Designing a minibinder against prefoldin subunit alpha

The starting design is a 66-residue minibinder that lays its third helix and its tail against the target, prefoldin subunit alpha from the TACK group of archaea.

Target sequence: MGEDRLSKLVLEQRNITQLMENVYNEIITLQNSVEERRRALQFLEMFSELNKDLEVLFPIGGGLYLKANIPNQKSIFSNVGGQIFLDKEIEEVIPQIKTSLEKLNKLLEERRQLLNSLKTRYDEISAELTEIYFKASGRKK

Starting design: SLAAQLKFAKEYDETGSGSFEDEDGNVLSQEEQEEAAALVKNPKKRAKAQRQLQAFKDFGIIPINV

Predicted complex (target, then binder):
Amino acid sequence: MGEDRLSKLVLEQRNITQLMENVYNEIITLQNSVEERRRALQFLEMFSELNKDLEVLFPIGGGLYLKANIPNQKSIFSNVGGQIFLDKEIEEVIPQIKTSLEKLNKLLEERRQLLNSLKTRYDEISAELTEIYFKASGRKK
Amino acid sequence: SLAAQLKFAKEYDETGSGSFEDEDGNVLSQEEQEEAAALVKNPKKRAKAQRQLQAFKDFGIIPINV
């Protein structure tokens, strides 16, 4: 009976550890997606307020840059998959990114809450295992 | 440049003084000095300028005419 309970607790802790790793990796992926969209949104909001062509230095790596001109424009190309690009109005893209960020942030919060619940269960199992080992140590004294 | 104006505003907030020089030690133009002074007086304008500069930095792009 005690060995059966111990075996089940150890197995559950291993399963929880695996789930925690998977959820943690999902959180990292979501954080990267949020940051990518946040940067794009901030650029588009700034760009939409500019009323002139931009002159920029474009990085090609190795500390090397090309001078480039970005025309003042109201539209942008959106990759919709498979290197297929749609020409979209910036005024329409901005709210679409904001909506996407809201959805991603909600999912991110849900994954963080799940991770916290798994951590709590992990700690509960650890405490039970410690209690079992302590009782076993006292009997064998 | 916008970076120089923000540098001036930051120095002024931290020390009570600032240099009207860019990163290379060149004296800012009168227009640039007026813009830097406006950033010191207007926290919303300064925050907007900082977001603008960060937007370029996020993509490694260096603006020449902003």
């Amino acid at each position: 009976m005690g060995e059966d309970r111990l075996s089940k607790l150890v197995l559950e802790q291993r399963n929880i550890t695996q789930l925690m790793e998977n959820v943690y990796n999902e959180i990292i992926t979501l954080q990267n997606s949020v940051e990518e969209r946040r940067r794009a949104l901030q650029f588009l909001e700034m760009f939409s307020e500019l009323n002139k062509d931009l002159e920029v230095l474009f990085p090609i790596g190795g500390g090397l840059y090309l001078k480039a001109n970005i025309p003042n424009q109201k539209s942008i190309f959106s990759n919709v998959g498979g290197q297929i690009f749609l020409d979209k109005e910036i005024e329409e893209v901005i709210p679409q990114i904001k909506t996407s960020l809201e959805k991603l942030n909600k999912l991110l919060e849900e994954r963080r809450q799940l991770l916290n619940s798994l951590k709590t269960r992990y700690d509960e199992i650890s405490a039970e295992l410690t209690e079992i080992y302590f009782k076993a140590s006292g009997r064998k004294k | 440049s916008l970076a120089a104006q923000l540098k001036f505003a930051k120095e002024y907030d931290e020390t009570g003084s600032g240099s009207f020089e860019d990163e290379d030690g060149n004296v800012l133009s009168q227009e640039e000095q007026e813009e830097a002074a406006a950033l010191v007086k207007n926290p919303k304008k300064r925050a907007k300028a900082q977001r603008q500069l960060q937007a370029f930095k996020d993509f490694g792009i260096i603006p020449i005419n902003v």

The binder's third helix meets a target helix, with binder Ala55, Phe56 and Phe59 gathered around target Phe43. The tail follows a target strand, where binder Ile62 and Ile64 form backbone hydrogen bonds with target Leu57 and Glu55, respectively.

All structures and effects here are computed, not measured, and each outcome comes from comparing predicted interfaces. Every round makes replacements in the baseline, the best binder so far.

Round 1. What happens with lysine in place of Arg51, leucine in place of Phe59 and glycine in place of Asn65? Arg51 has a backbone hydrogen bond to target Gln42, Phe59 rests on target Arg39 and Phe43, and Asn65 hydrogen-bonds to target Lys52, Asp53 and Glu55. Result: Predicted affinity is far lower, and the baseline stays. No reliable pose emerges, though a lost aromatic ring and a more flexible tail could both contribute.

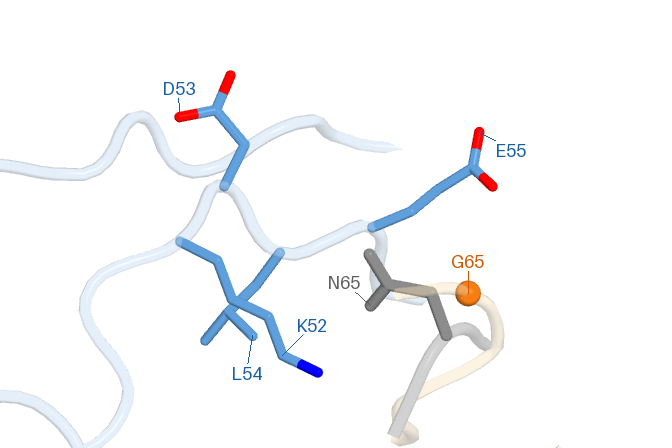
Glycine in place of Asn65, with the old side chain gray, the new residue orange and target Lys52, Asp53, Leu54 and Glu55 blue. Each close-up shows one of several predicted models, with close polar atoms joined by dashes; only those that persist from model to model count as bonds in the text.

Round 2. How does the binder fare with aspartate in place of Gln54, glutamate in place of Asp58 and isoleucine in place of Val66? Asp58 forms a salt bridge with target Arg38, while Gln54 only grazes target Gln42, and Val66 brushes target Lys52 and Leu54. Result: It scores far below the baseline and cannot be placed with confidence. Glutamate keeps the charge at position 58, but its extra length may fit less well.

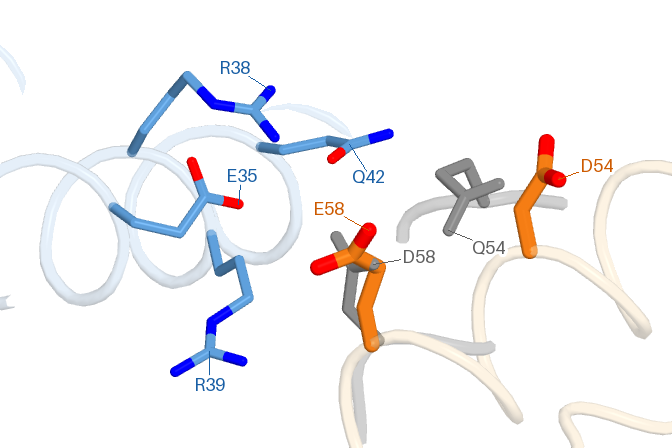
Glutamate in place of Asp58 and aspartate in place of Gln54, with target Glu35, Arg38, Arg39 and Gln42.

Round 3. What follows from methionine in place of Gln54, serine in place of Gly60 and tyrosine in place of Ile62? Gln54 and Gly60 hardly reach the target, whereas Ile62 lies against target Leu57 and Tyr65. Result: The set is predicted to weaken binding greatly, and the pose is uncertain. Isoleucine favors an extended backbone, so a bulky tyrosine may disturb the pairing with the target strand.

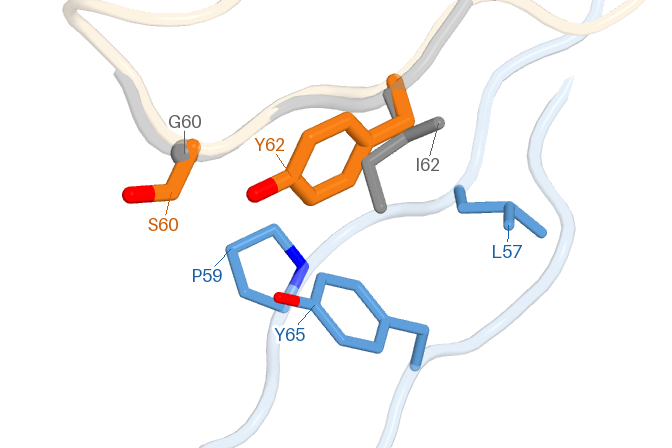
Tyrosine in place of Ile62 and serine in place of Gly60, with target Leu57, Pro59 and Tyr65.

Round 4. What about histidine in place of Ala55, valine in place of Gly60 and methionine in place of Ile64? Ala55 sits against target Gln42 and Phe43, Gly60 skims target Pro59, and Ile64 touches target Glu55, Val56, Leu57 and Lys67. Result: The variant scores far below the baseline, with no dependable pose. Histidine may crowd the helix contact, and valine may resist a turn that glycine allows.

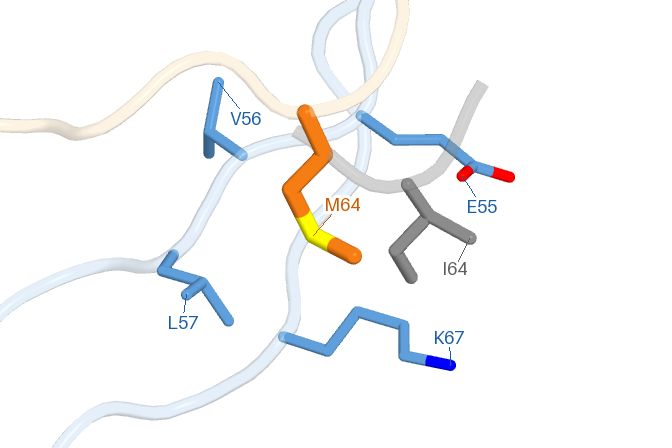
Methionine in place of Ile64, with target Glu55, Val56, Leu57 and Lys67.

Round 5. What is the effect of lysine in place of Phe59, glutamate in place of Ile64 and isoleucine in place of Val66? Phe59 contacts target Arg39 and Phe43, Ile64 lines the target strand, and Val66 makes only glancing contact. Result: Predicted affinity is much lower, and the placement is unresolved. Putting charges at two hydrophobic contacts is a plausible cause.

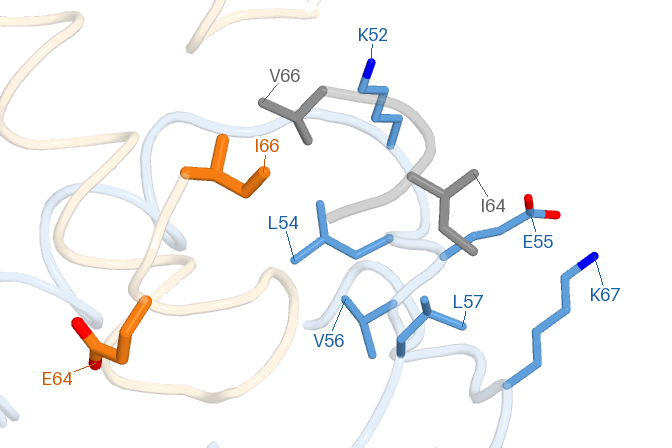
Glutamate in place of Ile64 and isoleucine in place of Val66, laid onto the earlier design's pose beside target Lys52, Leu54, Glu55, Leu57 and Lys67.

Round 6. What happens with tyrosine in place of both Gly60 and Ile61? Gly60 lightly touches target Leu57, Pro59 and Tyr65, and Ile61 rests on target Val56. Result: The pair scores below the baseline. No trustworthy pose is available, but two rings may be hard to fit where the helix turns into the tail.

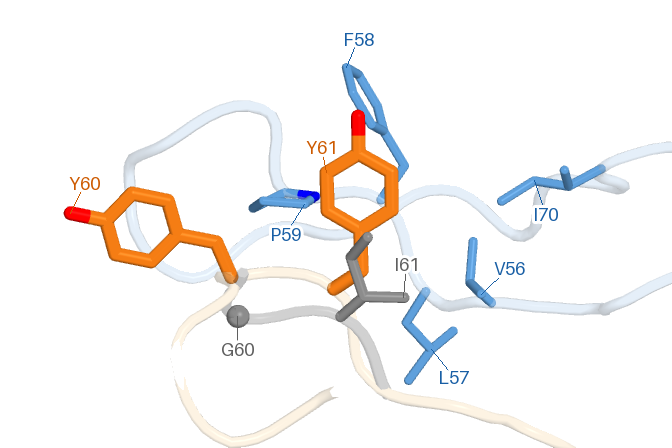
Tyrosine in place of Gly60 and Ile61, with target Val56, Leu57, Phe58, Pro59 and Ile70.

Round 7. How do leucine in place of Phe56 and histidine in place of Phe59 perform? Both original rings touch target Phe43, and Phe56 also reaches target Met46 and Leu54. Result: They are predicted to weaken binding sharply, leaving the pose in doubt. Shrinking one side chain while making the other more polar may leave this hydrophobic patch poorly covered.

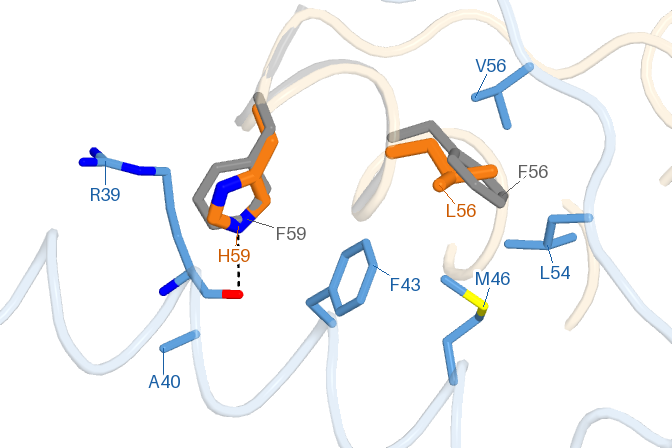
Leucine in place of Phe56 and histidine in place of Phe59, with target Arg39, Phe43, Met46 and Leu54.

Round 8. What comes of glutamine in place of Phe59, tryptophan in place of Ile61 and arginine in place of Asn65? Phe59 meets target Arg39 and Phe43, Ile61 meets target Val56, and Asn65 hydrogen-bonds to target Lys52, Asp53 and Glu55. Result: Predicted affinity is about unchanged, so the starting design remains the baseline. Gln59 still touches target Phe43 and hydrogen-bonds to the backbone of target Arg39. Trp61 spreads across target Phe43, Val56, Phe58, Pro59 and Ile70, while Arg65 only brushes target Glu55. The broader hydrophobic contact may offset the tail's lost hydrogen bonds.

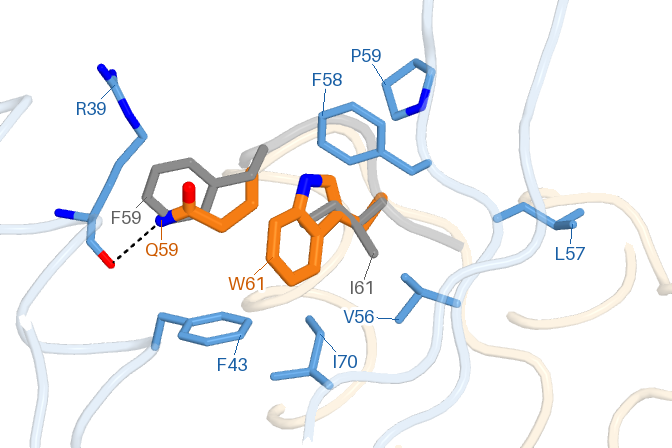
Tryptophan in place of Ile61 and glutamine in place of Phe59, with target Arg39, Phe43, Val56, Phe58, Pro59 and Ile70.

Round 9. What about asparagine in place of Arg51, tyrosine in place of Gln52 and isoleucine in place of Val66? Arg51 bonds through its backbone to target Gln42, Gln52 leans on target Met46, and Val66 grazes target Lys52 and Leu54. Result: The variant scores above the baseline and takes its place. Asn51 keeps the backbone bond, Tyr52 touches target Met46 and Leu50 and hydrogen-bonds to target Glu49, and Ile66 also reaches target Leu50. This added coverage may outweigh the loss of a salt bridge between binder Lys48 and target Glu49.

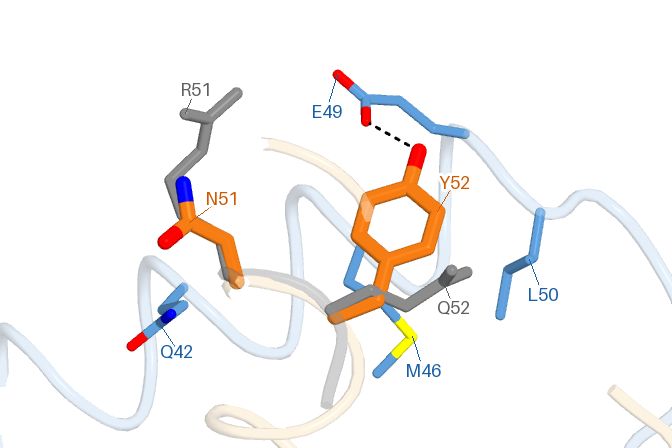
Tyrosine in place of Gln52 and asparagine in place of Arg51, with target Gln42, Met46, Glu49 and Leu50.

Round 10. What follows from lysine in place of Ala47, leucine in place of Tyr52 and serine in place of Asn65? Ala47 has no steady contact, Tyr52 covers target Met46, Glu49 and Leu50, and Asn65 bonds to target Lys52, Asp53 and Glu55. Result: Predicted affinity is far lower, with no reliable pose. Leucine cannot make tyrosine's hydrogen bond, and serine may be too short to stand in for asparagine.

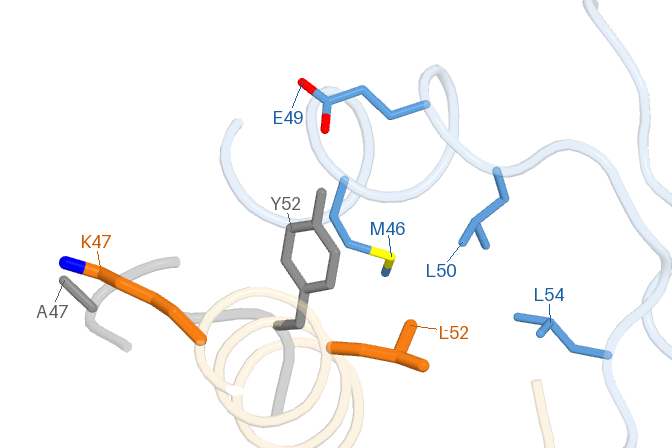
Leucine in place of Tyr52 and lysine in place of Ala47, with target Met46, Glu49, Leu50 and Leu54.

Round 11. How does the binder respond to leucine in place of Phe56, alanine in place of Pro63 and tyrosine in place of Asn65? Phe56 contacts target Phe43, Met46 and Leu54, Pro63 skims target Glu55 and Val56, and Asn65 bonds to the target around Asp53. Result: It scores far below the baseline, and its position is uncertain. Losing proline's stiffness and asparagine's hydrogen bonds may loosen the tail.

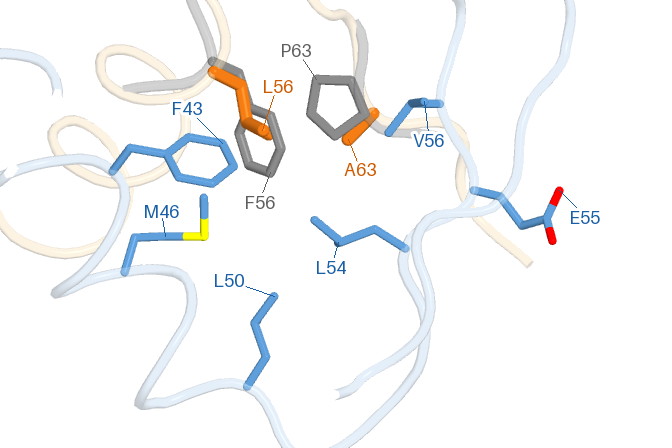
Leucine in place of Phe56 and alanine in place of Pro63, with target Phe43, Met46, Leu54, Glu55 and Val56.

Round 12. What happens with phenylalanine in place of Tyr52 and leucine in place of Phe56? Tyr52 touches target Met46, Glu49 and Leu50, and Phe56 touches target Phe43, Met46 and Leu54. Result: The pair is predicted to strengthen binding and enters the baseline. Phe52 lies against target Phe43, Met46 and Phe47, while Leu56 keeps only target Phe43. Binder Leu2 and Lys48 gain contact with target Met46, although binder Asp58 loses its salt bridge. Leu56 also appears in the losing rounds 7 and 11, so its effect may depend on its neighbors; here it may make room for Phe52.

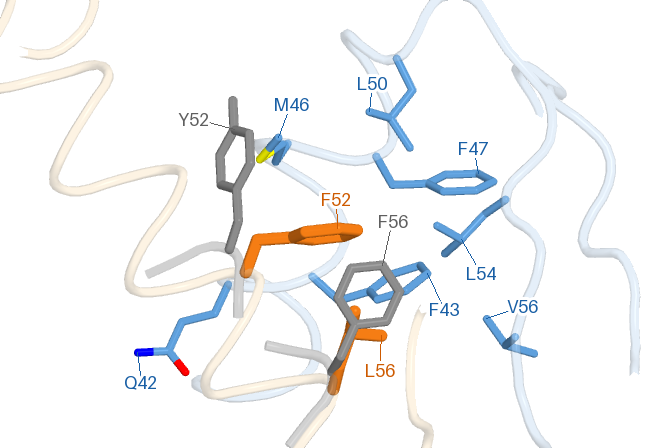
Phenylalanine in place of Tyr52 and leucine in place of Phe56, with target Phe43, Met46, Phe47 and Leu54.

Round 13. What is the effect of arginine in place of Asn51, phenylalanine in place of Leu56 and asparagine in place of Asp58? The outgoing residues rest on target Gln42, Phe43 and Arg39, respectively. Result: Predicted affinity is lower. Phe56 reaches target Phe43, Met46, Leu50 and Leu54, and both Asn58 and the Arg51 backbone hydrogen-bond to target Gln42, but binder Leu2 and Lys48 leave target Met46. These mixed changes do not clearly explain the drop.

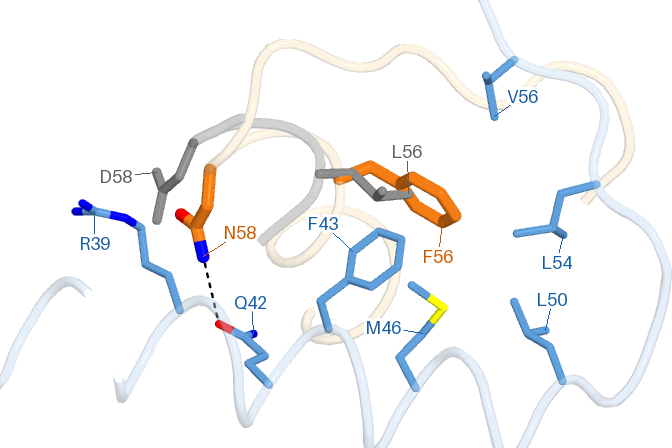
Phenylalanine in place of Leu56 and asparagine in place of Asp58, with target Arg39, Gln42, Phe43, Met46, Leu50 and Leu54.

Round 14. What comes of lysine in place of Asn51, asparagine in place of Asp58 and serine in place of Asn65? Asn51 touches target Gln42, Asp58 touches target Arg39, and Asn65 bonds to target Lys52, Asp53 and Glu55. Result: The set is predicted to weaken binding greatly, and no clear pose emerges. A more positive helix may be unwelcome near target Arg38 and Arg39, and serine may hold the tail less well.

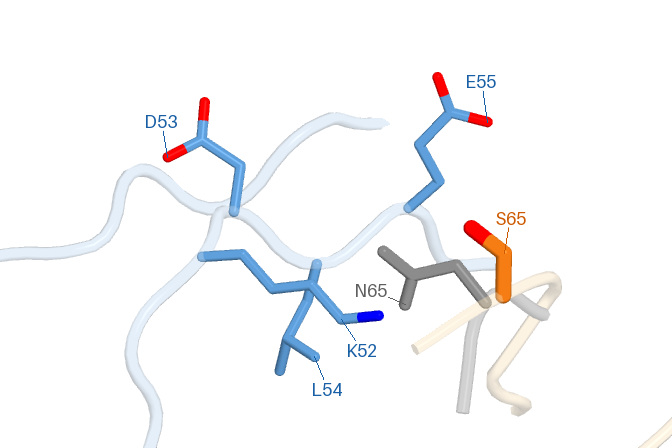
Serine in place of Asn65, with target Lys52, Asp53, Leu54 and Glu55.

Round 15. How do arginine in place of Asn51 and glutamine in place of Phe52 fare? Asn51 meets target Gln42, and Phe52 meets target Phe43, Met46 and Phe47. Result: The variant scores far below the baseline. Arg51 only grazes target Gln42, and Gln52 keeps just target Met46. Binder Asp58 regains its salt bridge, but with no ring at binder position 52 or 56, the hydrophobic patch is probably underfilled.

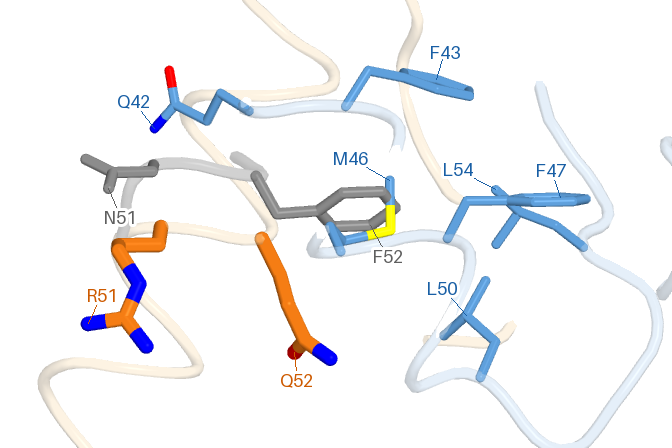
Glutamine in place of Phe52 and arginine in place of Asn51, with target Gln42, Phe43, Met46 and Phe47.

Round 16. What about glutamate in place of Leu6, glutamine in place of Phe52 and phenylalanine in place of Leu56? Leu6, in the first helix, has no steady target contact; Phe52 touches target Phe43, Met46 and Phe47, and Leu56 touches target Phe43. Result: Predicted affinity is higher, making this the new baseline. Gln52 rests on target Met46, and Phe56 spans target Phe43, Met46 and Leu54, perhaps supplying the ring missing in round 15. Binder Ser17 gains a hydrogen bond to target Lys52, and binder Val27 reaches target Leu57. Glu6 makes no steady contact, so any part it plays is unexplained.

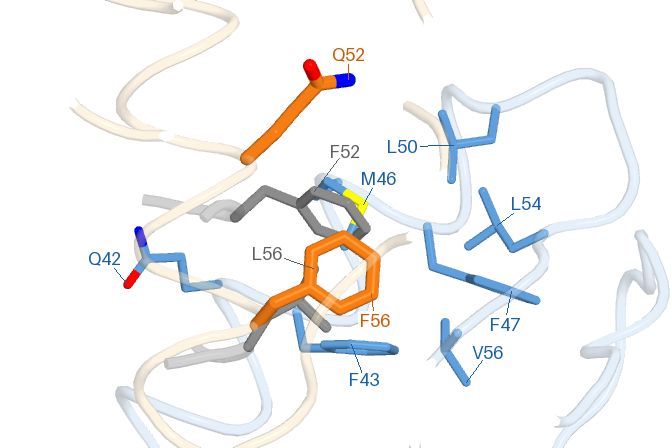
Glutamine in place of Phe52 and phenylalanine in place of Leu56, with target Phe43, Met46, Phe47 and Leu54.

Round 17. What follows from serine in place of Asn51, valine in place of Ala55 and histidine in place of Asn65? Asn51 bonds through its backbone to target Gln42, Ala55 nestles against target Gln42, Phe43 and Met46, and Asn65 bonds to the backbone of target Glu55. Result: Predicted affinity is far lower. Ser51 has no steady contact, Val55 keeps alanine's partners, and His65 pairs backbone to backbone with target Glu55. Binder Asp58 loses its salt bridge, suggesting that valine's bulk may shift the helix.

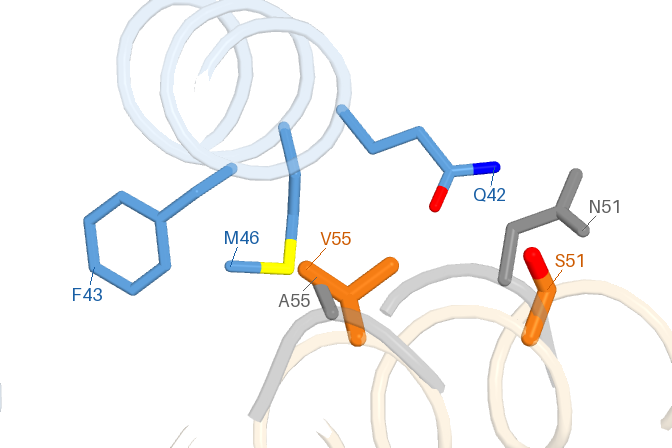
Valine in place of Ala55 and serine in place of Asn51, with target Gln42, Phe43 and Met46.

The best design is that of round 16, which scores far above the start and has a confidently predicted interface. Binder positions 52 and 56 are back to their original residues, leaving glutamate in place of Leu6, asparagine in place of Arg51 and isoleucine in place of Val66. No round tests any of these alone.

Final design: SLAAQEKFAKEYDETGSGSFEDEDGNVLSQEEQEEAAALVKNPKKRAKAQNQLQAFKDFGIIPINI

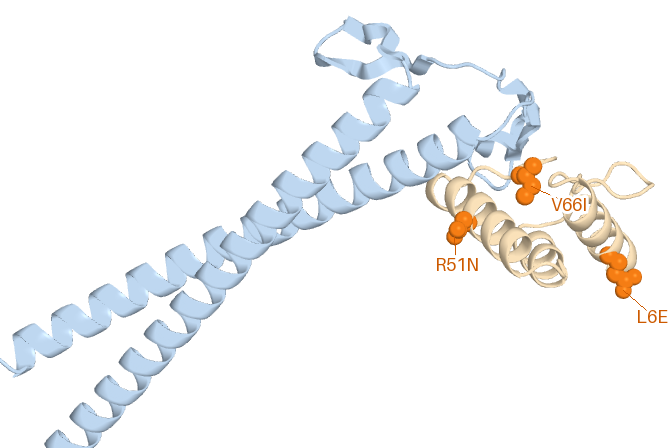
The whole final complex, with the target pale blue, the binder pale orange and the side chains that differ from the start as orange spheres.

On the binder's third helix, the predictions favor hydrophobic cover for target Phe43 and Met46: a small alanine at position 55, phenylalanine at 59 and an aromatic ring at 52 or 56. Every improved binder also has Asn51 beside target Gln42 and Asp58 near target Arg38 and Arg39, though the salt bridge does not always form.

In the binder's tail, the predictions favor glycine at 60, a hydrophobic side chain at 61, isoleucines at 62 and 64 pairing with the target strand, a hydrogen-bonding asparagine at 65 and isoleucine at 66. Because the replacements come in groups, the cautions are inferences: avoid bulk at binder positions 55 and 60, charge at 59 and 64, losing the acid at 58, and leaving both 52 and 56 without a ring.